The starting design was a 90-residue minibinder that laid its first two helices against a ribosomal RNA adenine methylase transferase N-terminal domain-containing protein from Pseudonocardiaceae. All structures and binding outcomes here were computed from models of the complex, not measured.

Target sequence, possibly one domain of the protein: MPANGSSHPARKHPKPNPSGVHFLAAPRIADELVRSAAITEADLVVDFGAGHGAITAPLARTGAEILAVERDPEFVRKLRTRLSDARNVRVIPADARTFSLPRKKFAVVASIPYAVSTALMRRLLSPTASALDRAALIVEWGFAKRLSATSPRDLETAWWAARFELRLVRRIPARHFSPAPKVDSAHLTVHRRGKPDKLTDRALWTLLQAAHRTPHAPARTAVAFLGRKPHRLLKANGIDPERAAAAVPPPDWAALARQLAADRSLHWPPLPRALREDRR

Starting binder: DDDLDDDYTLDNFDELYEKVWQKLMKKFYKKDPKMQVAVQALVFKLFNKIKSDEELRKKYFKKFKENYRLIKKGDKKALLKLKKEVDKDD

The two are predicted to dock like this:
């Protein structure tokens, strides 16, 4: 569900929206979203919650292979009619939360309803087996701010930020949707950081777990389990040993993890099963 | 059922990690920070000692087997005892 505009504290309870759906009604914003993902003919792109096709239509013009995922049978029919001439678009009647994600490299360009935002991001970003290369998303404003913050609030968002660059591009006022939601939305971009590596991922998870168990403790405390000189190790990697562990930017933990994973004398526990594969 | 083979291989240790150690880490998360730190340090040391040294592997699987039911349940005394033994063999 797209975000609503700024709510006034004195407003009475808003009238129900029986469909619960807010359609992007600003073609320029849809074009900017698609452009921000740099889609080419070689790409496979998923549009989750395609609705009436506000994003699907400009995606079709890129020539990429487009999977327009939509659960509502009425929206599926309207999408197929609107896009009947686009040979590169497949409209798939499915729930975004359970749709089988592509196993080959793919991008996501979508306006994501708030109700499914967290579940979908978990499927896209948490598993190391995820083939997501990049995304351009419209999500709720507050959600985008949390995901793009330099100091993530918890282990899960730290895990995402260490492996993906999550960037808040702009705020999208609620008036650009019909019917308007209660809060504003945001244009958020997601780009995979570096090349996936199994040993680096194990080391990274171990470091992030330590950092986020005692988030206000110094970074030197978080790495003490290594049995090495914590000050020297952290300083060599540009990390202030006295900085609160959870305030260390996740990419800095990722850089340390890459260095530690390259040391063949170190052995790392396996990732939790939920972080290896997309498990519904 | 709760019995462990005396000749546990390195592959069996990864399997044991999923069945025991990951569950303990989750159990203590945000509920007992001191135990979270202790278990992580124990697991990391076990992984590094037993994957690099066959004699230590056999020794620690034996010690682990002797207290397996208590460790699996998350008994803090049993976990700290094992950690103390592992720390002594540096």

Binder helix 1 set Tyr17 against the target's Pro269 and Pro270 and paired Glu18 with its Arg273 and Arg276. Helix 2 brought Phe44 and Phe47 to a largely nonpolar surface formed by the target's Phe225, Leu226 and the loop from His267 to Pro270. Each mutant was made from the best design so far, the template, and compared with it.

The first mutant was Y17L+K51D. Binder Tyr17 lay on the target's Pro269 and Pro270, and Lys51 on its His267. The pair was predicted to leave the binder holding far less tightly. No reliable pose emerged, so the loss of an aromatic ring could not be separated from the charge reversal.

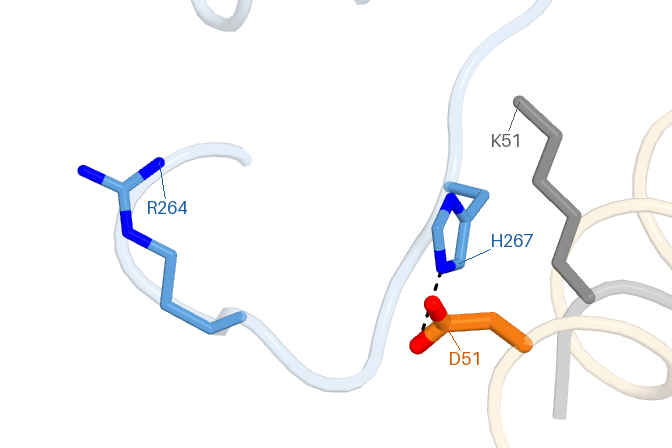
K51D beside the target's Arg264 and His267, with the old side chain gray, the new one orange and target residues blue. Each close-up shows one of several predicted models, with close polar atoms joined by dashes; some don't hold up in repeat predictions, and the text doesn't count them.

In Q22K+M25K+F47S, binder Gln22 had hydrogen-bonded to the target's backbone at Pro270 and Leu271, Met25 had grazed Gln209 and Arg213, and Phe47 had covered His267 through Pro270. Modelled association deteriorated sharply, with no dependable placement. Serine may have left the loop uncovered, and added lysines may have suited the arginine-rich site poorly.

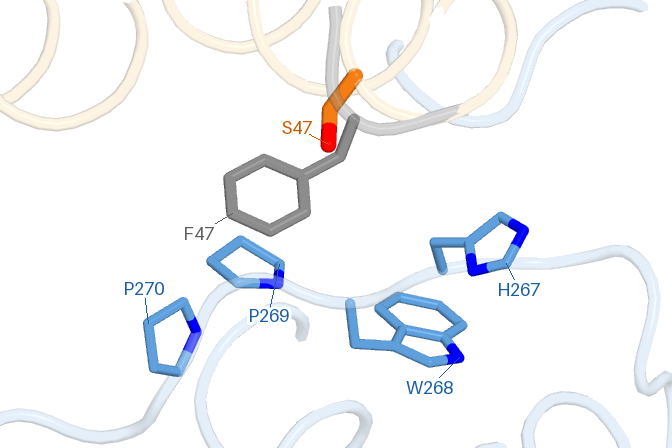
F47S with the target's His267, Trp268, Pro269 and Pro270.

M25S+N48H changed the lightly engaged Met25 together with Asn48, which rested on the target's His267 and hydrogen-bonded to its backbone. This mutant fell far below the template in the predictions and had no trustworthy pose. Histidine perhaps could not reproduce the amide's hydrogen bond.

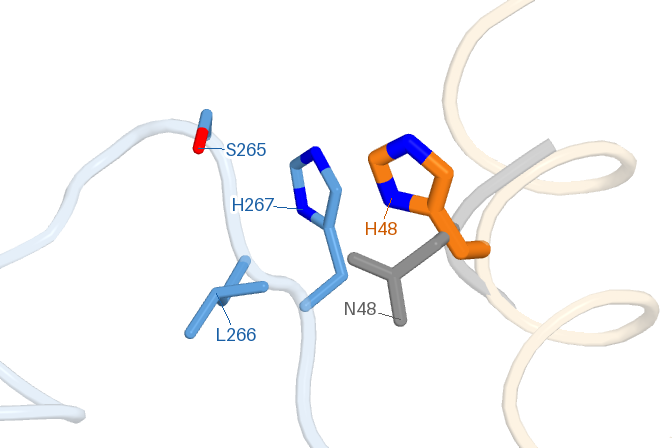
N48H with the target's Ser265, Leu266 and His267.

V37L+N48R+K51R replaced Val37, which had no stable contact, and the binder's Asn48 and Lys51, both on the target's His267. The variant was expected to bind much worse, and its position was unresolved. Long arginines might have crowded the loop.

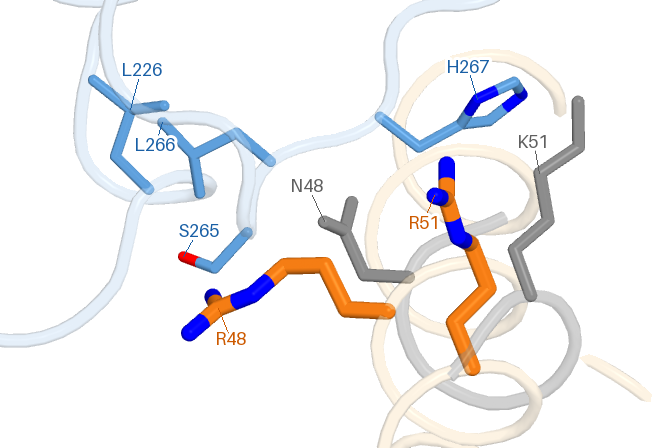
N48R and K51R near the target's Leu226, Ser265, Leu266 and His267.

F44Y+F47M altered the binder's Phe44, which sat on the target's Phe225, Leu226 and Trp268, and Phe47, which lay along the adjoining loop. The computed grip loosened greatly, leaving no credible pose. A tyrosine hydroxyl could be costly to bury there, though neither edit was tested alone.

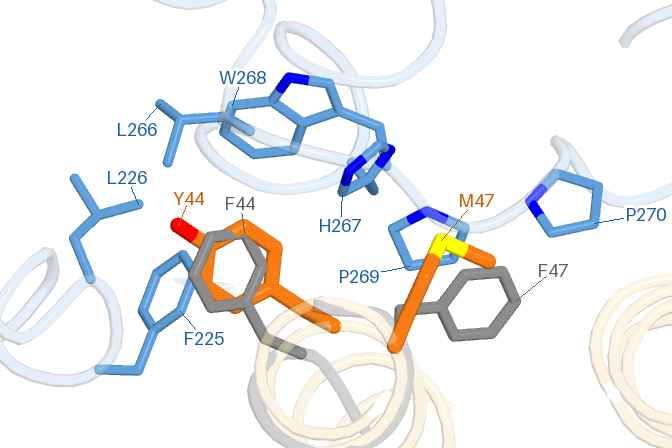
F44Y and F47M with the target's Phe225, Leu226 and Leu266 through Pro270.

Y17K+Q40L removed the tyrosine from the target's prolines and replaced Gln40, which touched target Ala210 and Phe225 and hydrogen-bonded to Arg213 and the Thr206 backbone. The edits left predicted binding far weaker, and the binder could not be placed with confidence. Leucine cannot make those side-chain bonds, and lysine probably covers prolines less well than a ring.

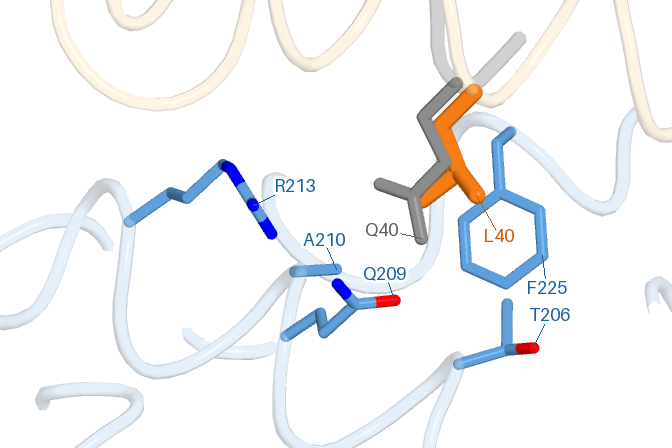
Q40L among the target's Thr206, Gln209, Ala210, Arg213 and Phe225.

In P33E+Q36E+F47K, binder Pro33 had brushed the target's Thr214, Gln36 had hydrogen-bonded to its Arg213, and Phe47 had lain on the Trp268 loop. Association deteriorated severely in the model, again without a settled pose. A charge on the loop's nonpolar face was one plausible cause.

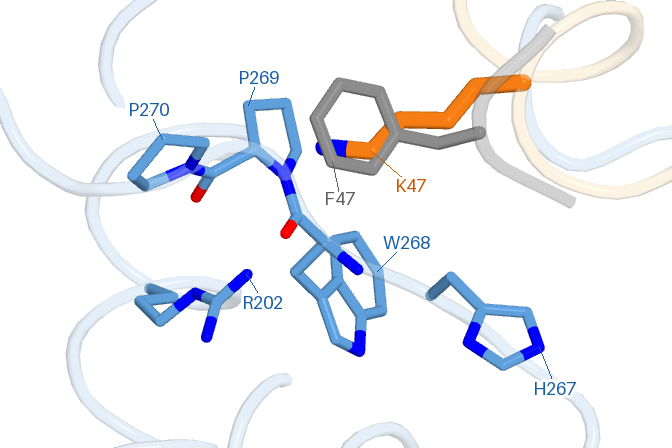
F47K with the target's Arg202 and His267 through Pro270.

D14E+F47M lengthened Asp14, which only skimmed the target's Pro270, and again replaced the phenylalanine on the loop. The mutant was predicted to outperform the template and took its place. Glu14 packed on Pro270 and formed a salt bridge with target Arg202, presumably through its extra reach. Met47 kept the contacts with His267, Trp268 and Pro269, while binder Tyr29 lost its contact with Arg213. Credit could not be divided, but methionine was evidently tolerable at 47, which cast suspicion on F44Y in the earlier pair.

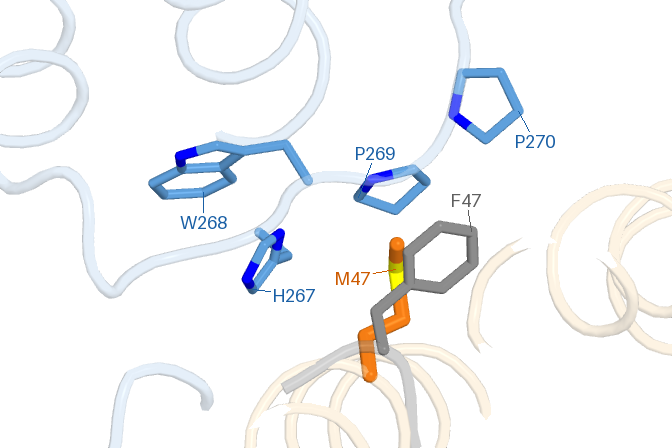
F47M against the target's His267, Trp268, Pro269 and Pro270.

Y8F+M25E changed Tyr8, a binder loop residue with no lasting contact, and Met25, which just reached the target's Arg213. This variant was expected to bind worse. Phe8 remained unengaged, and Glu25 hydrogen-bonded to target Gln209 without forming a salt bridge to Arg213. These contacts did not explain the decline.

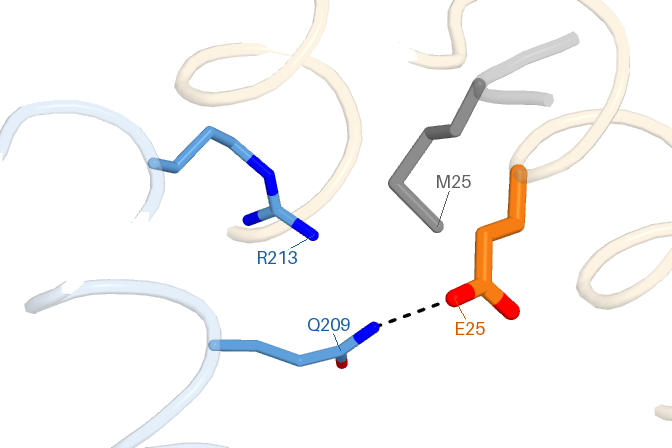
M25E near the target's Gln209 and Arg213.

R69K exchanged a helix 3 residue that had no persistent contact with the target. The predicted grip stayed about the same, and the template was kept. Lys69 was no more engaged, and retaining the charge away from the interface probably changed little.

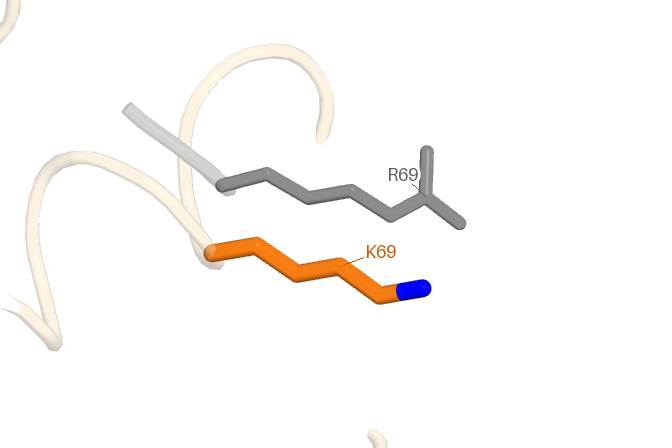
R69K, with no target residue close enough to be drawn.

E14K+V43Y+F44M reversed the charge paired with the target's Arg202, enlarged Val43 at the edge of its Pro269, and took Phe44 off its Phe225, Leu226 and Trp268. The computed binding was far less tight, with no convincing pose. Repulsion from Arg202, crowding by tyrosine and loss of the ring could each have contributed.

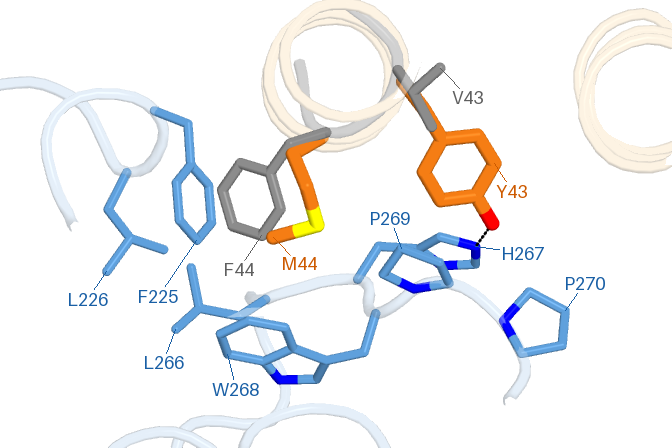
F44M and V43Y with the target's Phe225, Leu226 and Leu266 through Pro270.

K51M removed the charge from the binder residue lying on the target's His267. Modelled association improved, and this became the template. Met51 made no consistent contact, while binder Tyr29 gained packing on target Leu155, Gln209 and His212. Shedding a positive charge near a basic surface may have helped, but the local contacts gave no clear explanation.

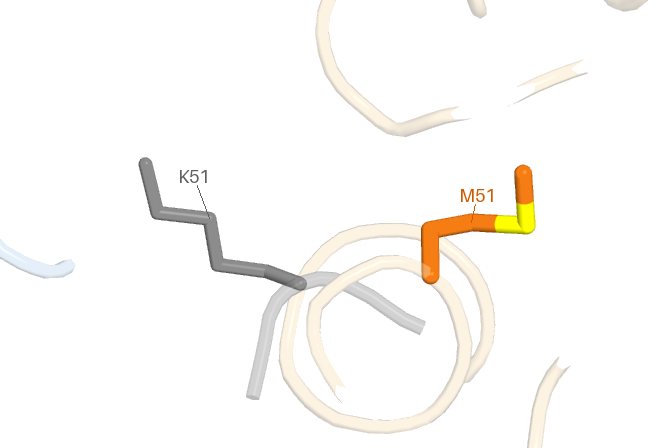
K51M, with the old binder laid onto the new pose and no target residue close enough to be drawn.

E18D shortened the binder acid that formed a salt bridge with the target's Arg276. It underperformed the template in the predictions. Asp18 kept that bridge, so the contacts did not account for the loss, although a shorter side chain may have made it with poorer geometry.

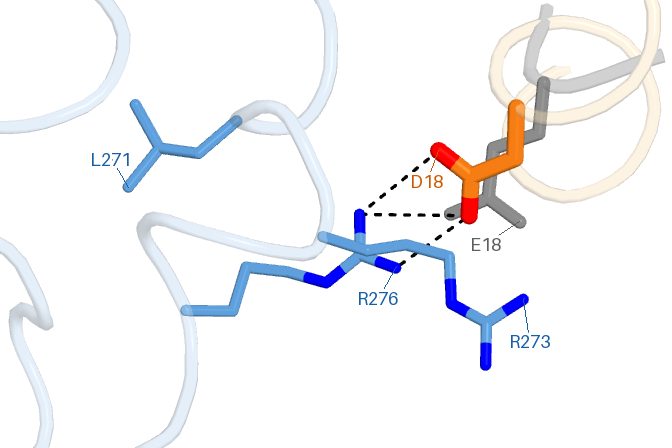
E18D with the target's Leu271, Arg273 and Arg276.

W21D replaced a helix 1 tryptophan that had no regular contact with the target. The variant was expected to bind much worse. Asp21 lay against target Pro269. Binder Tyr17, Glu18 and Ala41 gained packing on Trp268, Pro270 and Phe225 respectively, but Leu10 left His267, and Tyr29 left Leu155 and Gln209. A carboxylate against proline, with no positive partner, was probably unfavorable.

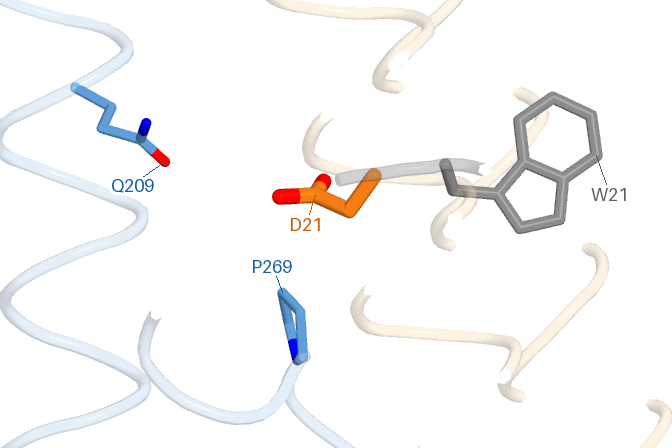
W21D with the target's Gln209 and Pro269.

In P33K+V37M+N48D, binder Pro33 had rested on the target's Arg213 and Thr214, Val37 on Arg213, and Asn48 on Leu266 and His267, with its hydrogen bond to the backbone. The predicted grip loosened greatly. Lys33 hydrogen-bonded to the Arg213 backbone, but Met37 only grazed Arg213 and Thr221, and Asp48 only brushed Ser265 and His267. Binder Glu18 and Met51 gained contacts while Leu10 and Tyr29 lost some. Aspartate lacks the amide donor, which may explain the missing bond to His267.

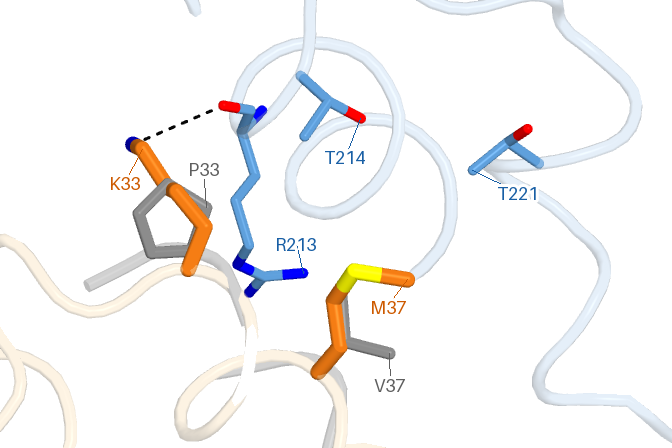
P33K and V37M near the target's Arg213, Thr214 and Thr221.

W21D+M25E+Y29L changed the unengaged Trp21, Met25 at the edge of the target's Gln209, and Tyr29, which lay on its Leu155, Gln209, His212 and Arg213. Together the edits were predicted to tighten binding, and they were kept. The pose shifted: Asp21 and Glu25 both formed salt bridges with target Arg213, Asp21 hydrogen-bonded to Gln209, and Leu29 packed on Arg213. Binder Ala41 reached Phe225 and Met51 reached His267, while Leu10 and Pro33 lost contacts. W21D alone and M25E with Y8F had both fared worse, so the acids seemed to pay off only when the combination let them meet the arginine.

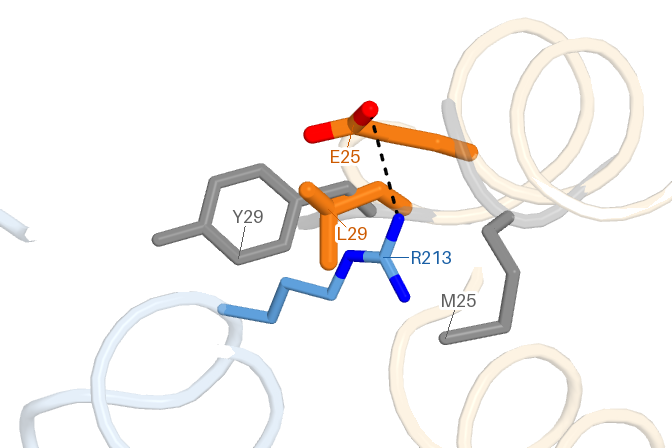
Y29L and M25E around the target's Arg213, with the old binder laid onto the new pose.

That mutant was the best overall, carrying D14E+W21D+M25E+Y29L+F47M+K51M. It had a confidently modelled interface and was predicted to bind far better than the starting design.

Final binder: DDDLDDDYTLDNFEELYEKVDQKLEKKFLKKDPKMQVAVQALVFKLMNKIMSDEELRKKYFKKFKENYRLIKKGDKKALLKLKKEVDKDD

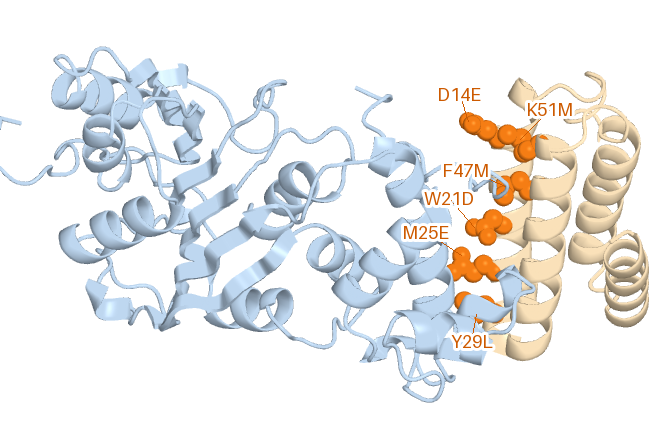
The final complex, with the target pale blue, the binder pale orange and side chains that differ from the start as orange spheres.

The predictions favored a nonpolar core flanked by acids that reach the target's arginines. In the core, binder Phe44 covered target Phe225, Leu226, Leu266, Trp268 and Pro269, supported by the small Ala41 on Phe225 and Val37 on Thr221. Tyr17 covered the target's prolines, a nonpolar Met47 lay on Trp268 and Pro269, and the Asn48 amide bonded to the His267 backbone. Every mutant that replaced Tyr17, Phe44 or Asn48, or made position 47 polar, fared far worse, though each carried other edits too.

Around that core, the models favored binder glutamate at 14 for target Arg202, glutamate over aspartate at 18 for Arg273 and Arg276, and neutral methionine over lysine at 51. Target Arg213 was best served by the binder's Asp21, Glu25 and Leu29 taken together. The predictions argued against adding positive charge to this face of the binder, putting polar groups on the target's nonpolar patch, or introducing an acid where it cannot reach an arginine.